# Mutating a minibinder against an ArgP-family regulator

Target, an ArgP-family transcriptional regulator from Actinomycetes (possibly a single domain): MAAVTAHAEPVPGCSSTRLGGMRYRPMATPAFLARWLPDGVTPAALAGAPVVVYDRDDNLQHGWLRKRAGPAADPPQHFLPSSADYVTAVRLGLGWGMVPDLQRTPADAGRLRELDPDGAVDVILYWQQWRLRSPSLDRVAAAVLSAARKELDRDVGP

Starting design, a 64-residue minibinder: QITDEELERIVAAAFRHGPFLVVRKSDDDGPLFIFGAGEGYDDDEFYERNRDLVDKLKAFFRSQ

A model of the two together, with the target as the first chain:
Amino acid sequence: MAAVTAHAEPVPGCSSTRLGGMRYRPMATPAFLARWLPDGVTPAALAGAPVVVYDRDDNLQHGWLRKRAGPAADPPQHFLPSSADYVTAVRLGLGWGMVPDLQRTPADAGRLRELDPDGAVDVILYWQQWRLRSPSLDRVAAAVLSAARKELDRDVGP
Amino acid sequence: QITDEELERIVAAAFRHGPFLVVRKSDDDGPLFIFGAGEGYDDDEFYERNRDLVDKLKAFFRSQ
């Protein structure tokens, strides 16, 4: 058993190794902002503005939403359980969403705006694996750690 | 069959492609897990861009 996960506490029988942070920003198209958030990010506007989420268990957008609009906020949701479709839905203006910096392209500078310049969230990722290790699992673990050093931000949070 | 460099490349590509990676238990074998692009619902774009590496990775895990 092995996973890259945002959950710091290991499953019983597993070890956990910190990989680094993946930075997400709340983003939408300028047209979406003009339509749904014309006066900026307010609790009332967020409660009605459509949000794109990965699936029903994705807490990132909902956590961000609840901090700013309260626990009762229940805007329209679009469920896009594909990484490509998720970011594409945001780029097409279907809703706002938390977009990882690693998935943005130079073209996005002209078509996406942050909802809040201070709204970034760092999600710390961990490699968790079964303590009963094998040569194949060790190879994968080494590759995950090596890739994480290059792709993730090691200087975020504890 | 798959080199360490190829393993690193597919993992790096997965970090850049999706919000996070999940390698979970396969129904095939007990403690070994399949790490693959199919975790994100067969993300067609990721698979098409990385077909050779994804196929090698899946074959590697199935042979374990």
């Amino acid at each position: 058993m092995a996973a890259v996960t945002a959950h710091a506490e290991p499953v019983p029988g597993c070890s956990s190794t910190r990989l680094g942070g993946m930075r997400y920003r709340p983003m939408a198209t300028p047209a979406f902002l003009a339509r749904w958030l014309p006066d900026g990010v307010t609790p009332a506007a967020l409660a009605g503005a459509p949000v794109v989420v990965y699936d029903r268990d994705d807490n990132l957008q909902h956590g961000w939403l609840r901090k700013r609009a309260g626990p009762a906020a229940d805007p329209p949701q679009h469920f896009l359980p594909s990484s490509a479709d998720y970011v594409t839905a945001v780029r097409l203006g279907l809703g706002w969403g938390m977009v990882p910096d690693l998935q943005r392209t130079p073209a996005d500078a002209g078509r996406l705006r942050e909802l809040d310049p201070d709204g970034a969230v760092d999600v710390i990722l961990y490699w968790q694996q079964w303590r009963l290790r094998s040569p194949s699992l060790d190879r994968v673990a080494a590759a995950v750690l090596s890739a994480a050093r290059k792709e993730l931000d090691r200087d975020v949070g504890p | 069959q798959i080199t360490d460099e190829e393993l690193e490349r597919i993992v790096a590509a997965a970090f850049r492609h999706g919000p996070f990676l999940v390698v979970r238990k396969s129904d095939d074998d007990g403690p070994l897990f399949i790490f693959g692009a199919g975790e994100g619902y067969d993300d067609d774009e990721f698979y098409e861009r990385n077909r050779d590496l994804v196929d090698k990775l899946k074959a590697f895990f199935r042979s374990q």

The binder's first helix lies along the target helix running through R139, A143, A147 and E151, pairing charged side chains around a nonpolar middle. Its first strand sits by target A2, V4 and W127, its C-terminal end meets target S136 and V140, and a loop reaches target S82. All structures and outcomes here are computed predictions, untested by experiment.

Mutations are always in the binder. Each mutant is built from, and compared with, the best design so far, called the working design.

## A12W/E45W

Predicted affinity falls sharply with A12W/E45W. Originally binder A12 packs against target E151, and binder E45 grazes target A84. The mutant cannot be placed on the target with confidence, so there are no new contacts to interpret. Either bulky tryptophan could be responsible, and both are discarded.

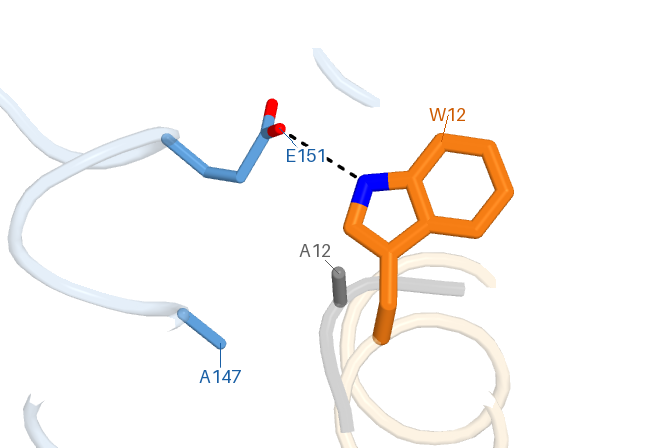
A12W beside target A147 and E151, with the old side chain gray, the new one orange and target residues blue. These views use one predicted model apiece and draw its polar contacts as dashes; the text follows the consensus of the predictions, so the two can differ.

## A37D/F61L

With A37D/F61L, predicted affinity rises. Binder A37 has no stable contact, while D37 just reaches target P81. Binder F61 packs on target V140, whereas the smaller L61 only brushes it and S136. These faint contacts do not explain the gain. Both mutations enter the working design.

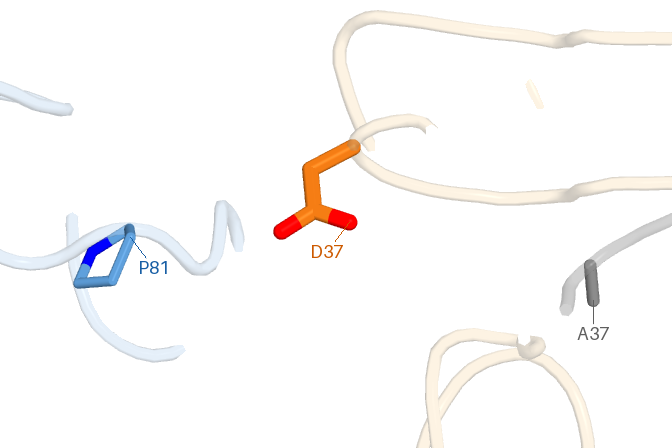
A37D near target P81, with the old binder superimposed on the new pose.

## A12Q/V22I

A12Q/V22I leaves predicted affinity about level. Binder Q12 keeps the alanine's contact with target E151 and extends to A147, so a longer, flexible side chain seems to fit. Binder V22 lightly touches target A2 and A3, and I22 only A3. Neither mutation is kept.

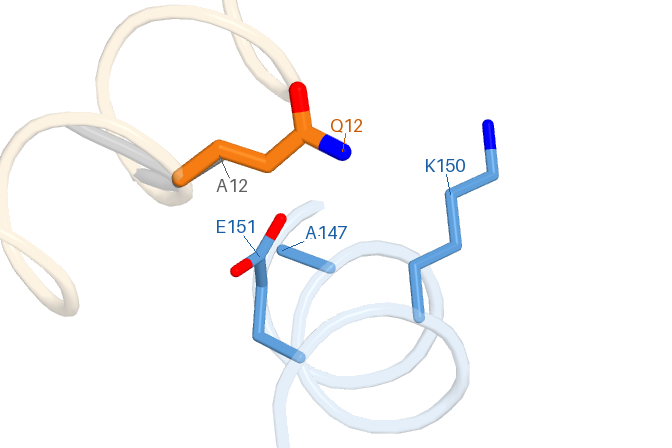
A12Q with target A147, K150 and E151.

## A12R/Q64D

Predicted affinity rises for A12R/Q64D. Where binder A12 only packs on target E151, R12 adds a salt bridge to it and lies along A147 and K150, despite sharing the lysine's positive charge. Binder D64 keeps the glutamine's packing on target S136 and adds hydrogen bonds to its side chain and backbone.

Since glutamine at 12 brought no evident gain, the charge may matter, but aspartate at 64 is an equally plausible source. Both are carried forward.

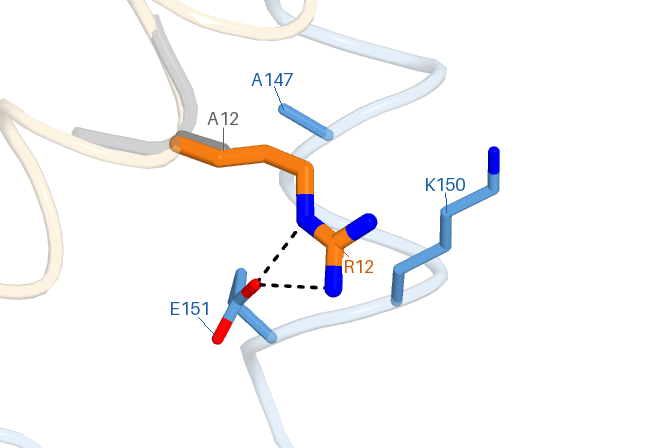
A12R with target A147, K150 and E151.

## E8Y/E45Q

E8Y/E45Q makes little difference to predicted affinity. Binder Y8 still packs on target A147 and K150, but gives up the glutamate's salt bridge to K150 and hydrogen bond to S146. Binder Q45 trades a glancing contact with target A84 for a hydrogen bond to D85, and binder R12 moves off target A147 and K150. Gains and losses may cancel. The working design is unchanged.

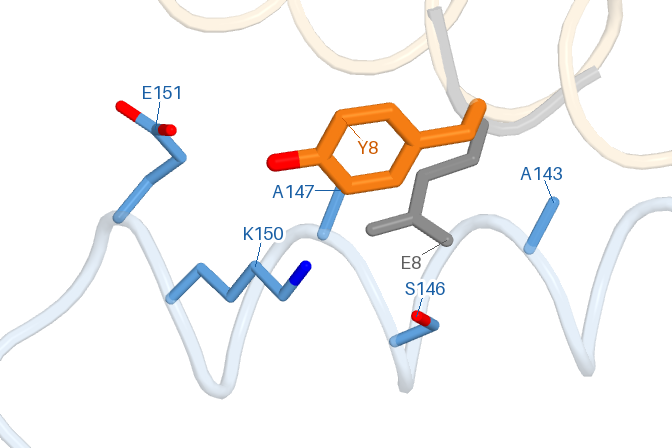
E8Y with target A143, S146, A147, K150 and E151.

## E39D/F60L

Predicted affinity holds steady with E39D/F60L. Neither acidic residue at binder position 39 contacts the target consistently. Binder F60 packs on target S136 and R139, and L60 on S136 alone, suggesting that the aromatic ring is dispensable. The pair is set aside.

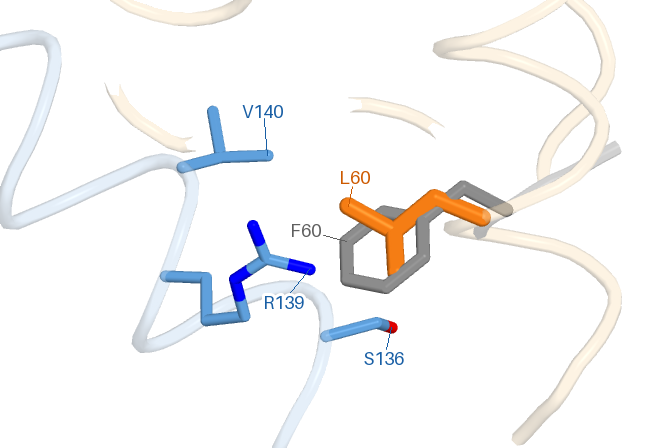
F60L with target S136, R139 and V140.

## R16Q/L21F

For R16Q/L21F, predicted affinity barely moves. Binder R16 forms a salt bridge with target E151, while Q16 merely skims L102 and Q103. Binder F21 preserves the leucine's backbone hydrogen bond with target V4, but packs on V4 instead of W127. Binder F15 gains contact with target V4 and V144, perhaps offsetting the lost charge pair. Neither mutation is adopted.

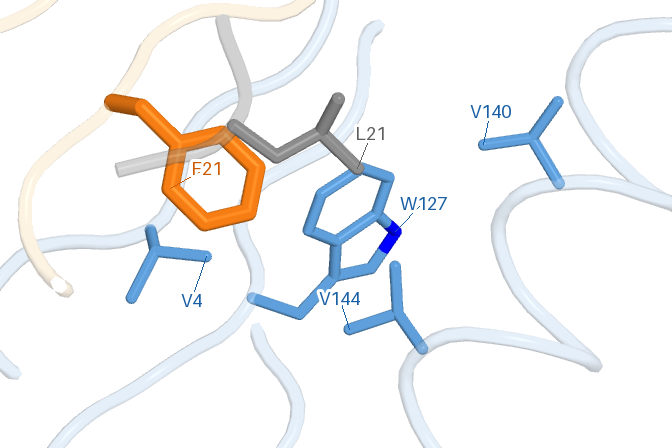
L21F with target V4, W127, V140 and V144.

## F60M/L61I

F60M/L61I gives much the same predicted affinity. Binder M60 covers target S136 and R139 as phenylalanine does, and adds a backbone hydrogen bond to S136. Binder L61, by now packed on target S136 and L137, keeps only S136 as isoleucine. This patch appears to accept several nonpolar shapes. The working design stays as it is.

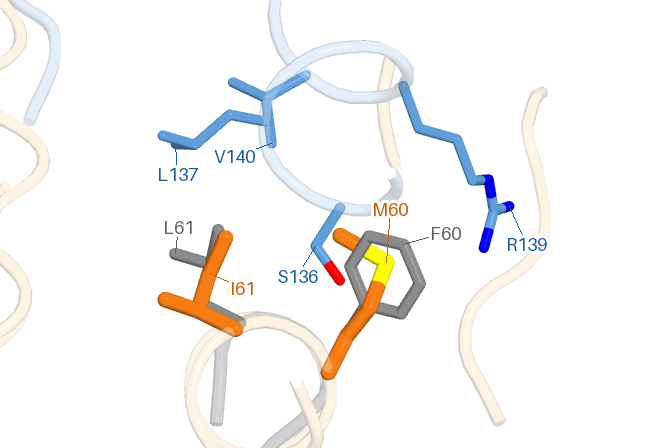
F60M/L61I with target S136, L137, R139 and V140.

## R16H/H17A

R16H/H17A raises predicted affinity. Binder H16 replaces the salt bridge to target E151 with a hydrogen bond, and also packs on L102 and bonds to its backbone. Binder A17 barely reaches target Q103, to which H17 made a backbone hydrogen bond.

The compact histidine ring links two parts of the target, which glutamine did not. That is a plausible source of the gain, though H17A is never tried separately. Both join the working design.

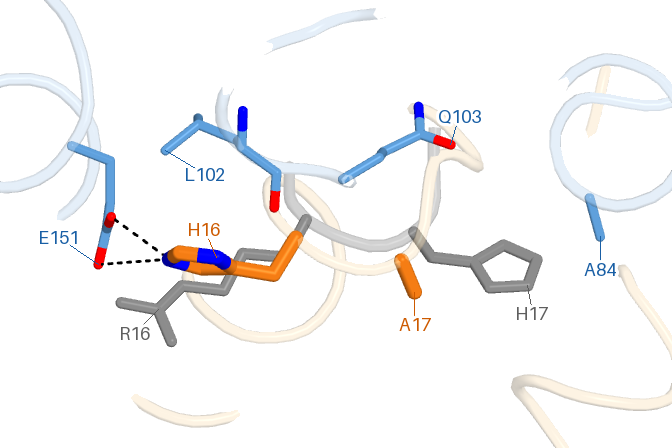
R16H/H17A with target A84, L102, Q103 and E151.

## P19L/F60L

Predicted affinity rises with P19L/F60L. Binder P19 only grazes target S83, whereas L19 packs against it. Binder L60 again keeps target S136 and loses R139. Elsewhere, binder A17 makes a backbone hydrogen bond to target Q103, and binder F35 settles on target Y54 and P81.

F60L brought no gain alongside E39D, which points toward P19L, although the background has since changed. Leucine offers more reach than proline and may let the loop relax. Both are retained.

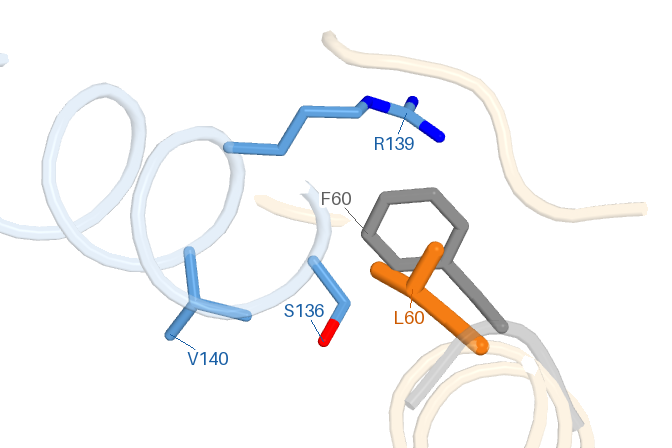
F60L with target S136, R139 and V140.

## F15Y/L21A

F15Y/L21A causes a large fall in predicted affinity. Binder F15 nestles among target M22, A147, A148, E151 and L152, and Y15 loses M22 and L152. Binder A21 keeps the backbone bond to target V4 but no longer reaches W127. A hydroxyl in a largely nonpolar pocket and a gap beside the strand could each be costly. The working design keeps F15 and L21.

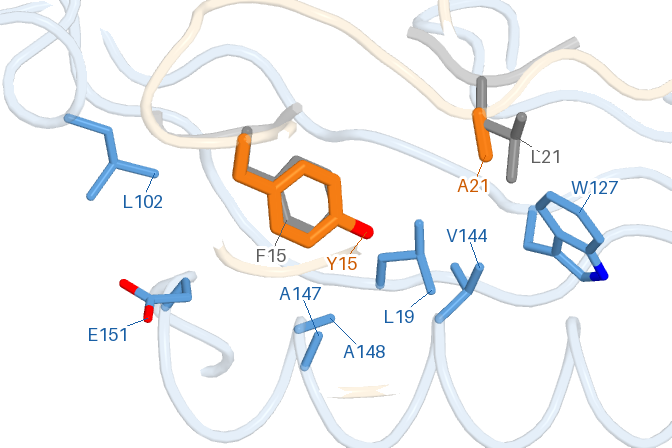
F15Y/L21A with target L19, L102, W127, V144, A147, A148 and E151.

## V23I/Y41R

Little changes in predicted affinity with V23I/Y41R. Binder I23 retains the valine's backbone bond to target A2 but loses its packing on L137. Binder R41, like the tyrosine, packs on target P81 and bonds to its backbone. Binder F35 loses target Y54, P81 and S82 without an evident net penalty. Neither mutation goes forward.

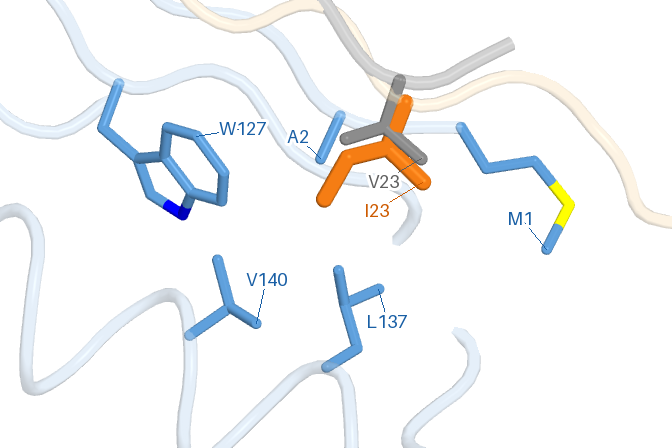
V23I with target M1, A2, W127, L137 and V140.

## G38P/Y41R

G38P/Y41R also leaves predicted affinity essentially flat. Binder position 38 has no lasting contact as glycine or proline. Binder R41 packs on target P81, this time without the tyrosine's backbone hydrogen bond, and binder F35 loses the same contacts as before. The loop seems tolerant, but the pair is not kept.

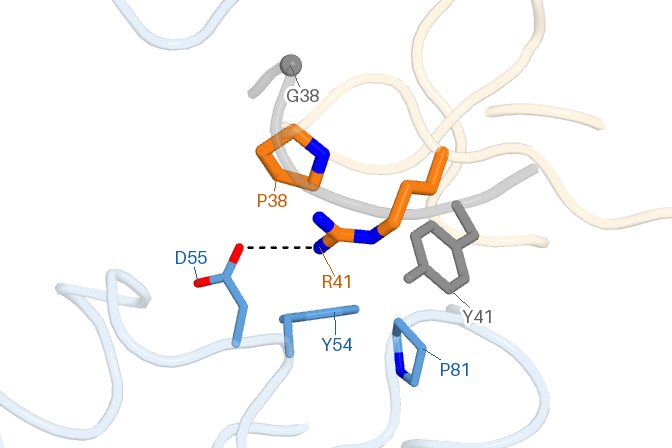
G38P/Y41R with target Y54, D55 and P81.

## L21A/K25P

Predicted affinity falls steeply for L21A/K25P. Binder A21 again holds the backbone bond to target V4 while losing W127. Binder K25 has no regular contact, and P25 only brushes target M1.

Both mutants containing L21A fare badly, while phenylalanine is tolerated even without touching W127. Nonpolar bulk at 21 therefore seems more important than that particular contact, though proline could do harm of its own. Both mutations are dropped.

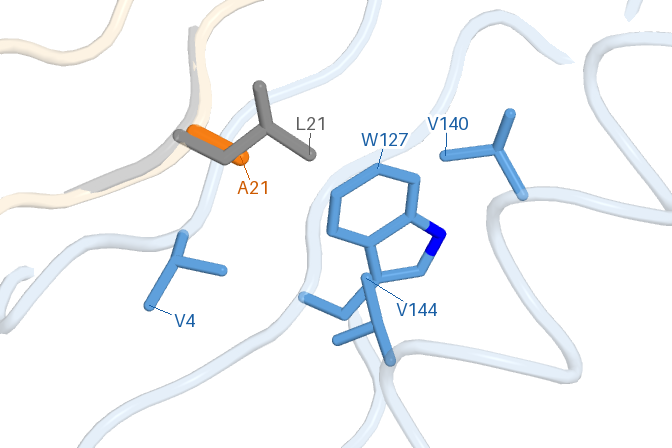
L21A with target V4, W127, V140 and V144.

## F15L/V23I

With F15L/V23I, predicted affinity stays roughly where it was. Binder L15 keeps only target E151 from the phenylalanine's pocket. Binder I23 retains the valine's backbone bond to target A2 and contact with L137, and also packs on A2.

So much lost packing at so little apparent cost is not explained by the contacts. It suggests that any harm from F15Y came from the hydroxyl rather than lost contact, or that L21A drove that fall. The working design stands.

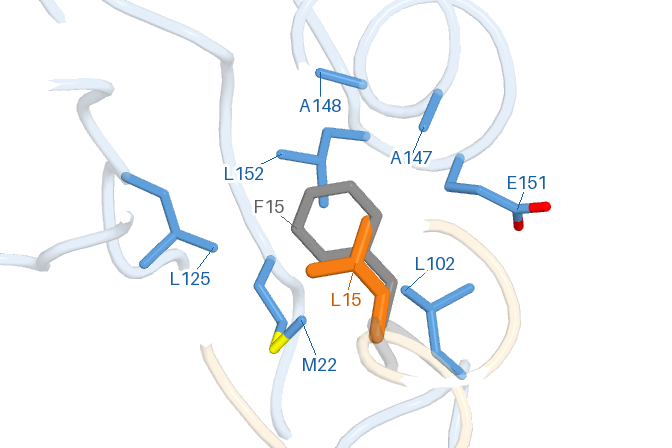
F15L with target M22, L102, L125, A147, A148, E151 and L152.

## F20Y/L21Y

F20Y/L21Y brings a large fall in predicted affinity. Binder Y20 keeps the phenylalanine's packing on target V4 and L125, loses T5 and gains a hydrogen bond to Y24. Binder Y21 keeps the leucine's contacts with target V4 and W127 and adds V140.

The contacts alone do not account for the drop. Because phenylalanine is tolerated at 21, the cost of burying a hydroxyl at either position is a reasonable inference. Neither mutation is kept.

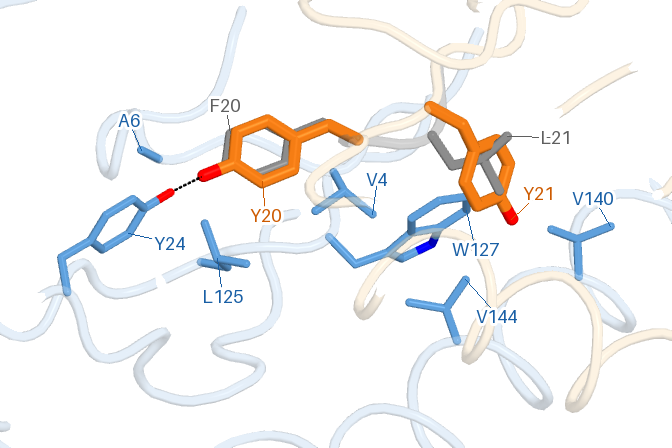
F20Y/L21Y with target V4, A6, Y24, L125, W127, V140 and V144.

## The final design

The best design combines A12R, R16H, H17A, P19L, A37D, F60L, F61L and Q64D. Its predicted affinity is far above that of the starting design, and its interface is modelled with confidence.

Final sequence: QITDEELERIVRAAFHAGLFLVVRKSDDDGPLFIFGDGEGYDDDEFYERNRDLVDKLKALLRSD

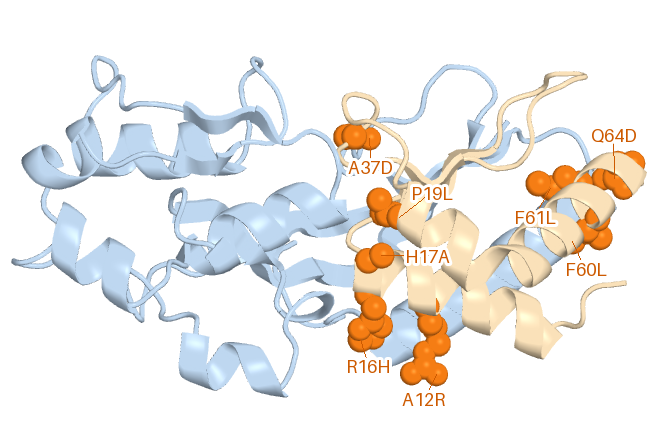
The final complex, with the target pale blue, the binder pale orange and side chains that differ from the start as orange spheres.

## What this target wants

The predictions favor a binder helix with a nonpolar center and polar edges. Binder V11 and F15 cover the target surface around V144, A147 and L152, with leucine tolerated at 15. Binder D4 and E8 pair with target R139 and K150, although E8 appears replaceable. Target E151 is best met by arginine at binder 12 and histidine at 16, which also reaches target L102.

The binder strand pairs with the target backbone at A2 and V4. The models favor phenylalanine at binder 20, leucine or phenylalanine at 21, valine or isoleucine at 23, and leucine at 19 against target S83. Near target S136, they accept varied nonpolar residues at binder 60 and 61 and favor a hydrogen-bonding aspartate at 64. Binder D37 ends up bonded to target T5 and A6, while positions 38, 39 and 41 look permissive.

The predictions argue most consistently against shrinking binder 21 to alanine. Tyrosine at 15, 20 or 21, proline at 25 and tryptophan at 12 or 45 also appear only in mutants with large predicted losses. Since every mutation came with a partner, these individual preferences remain inferences.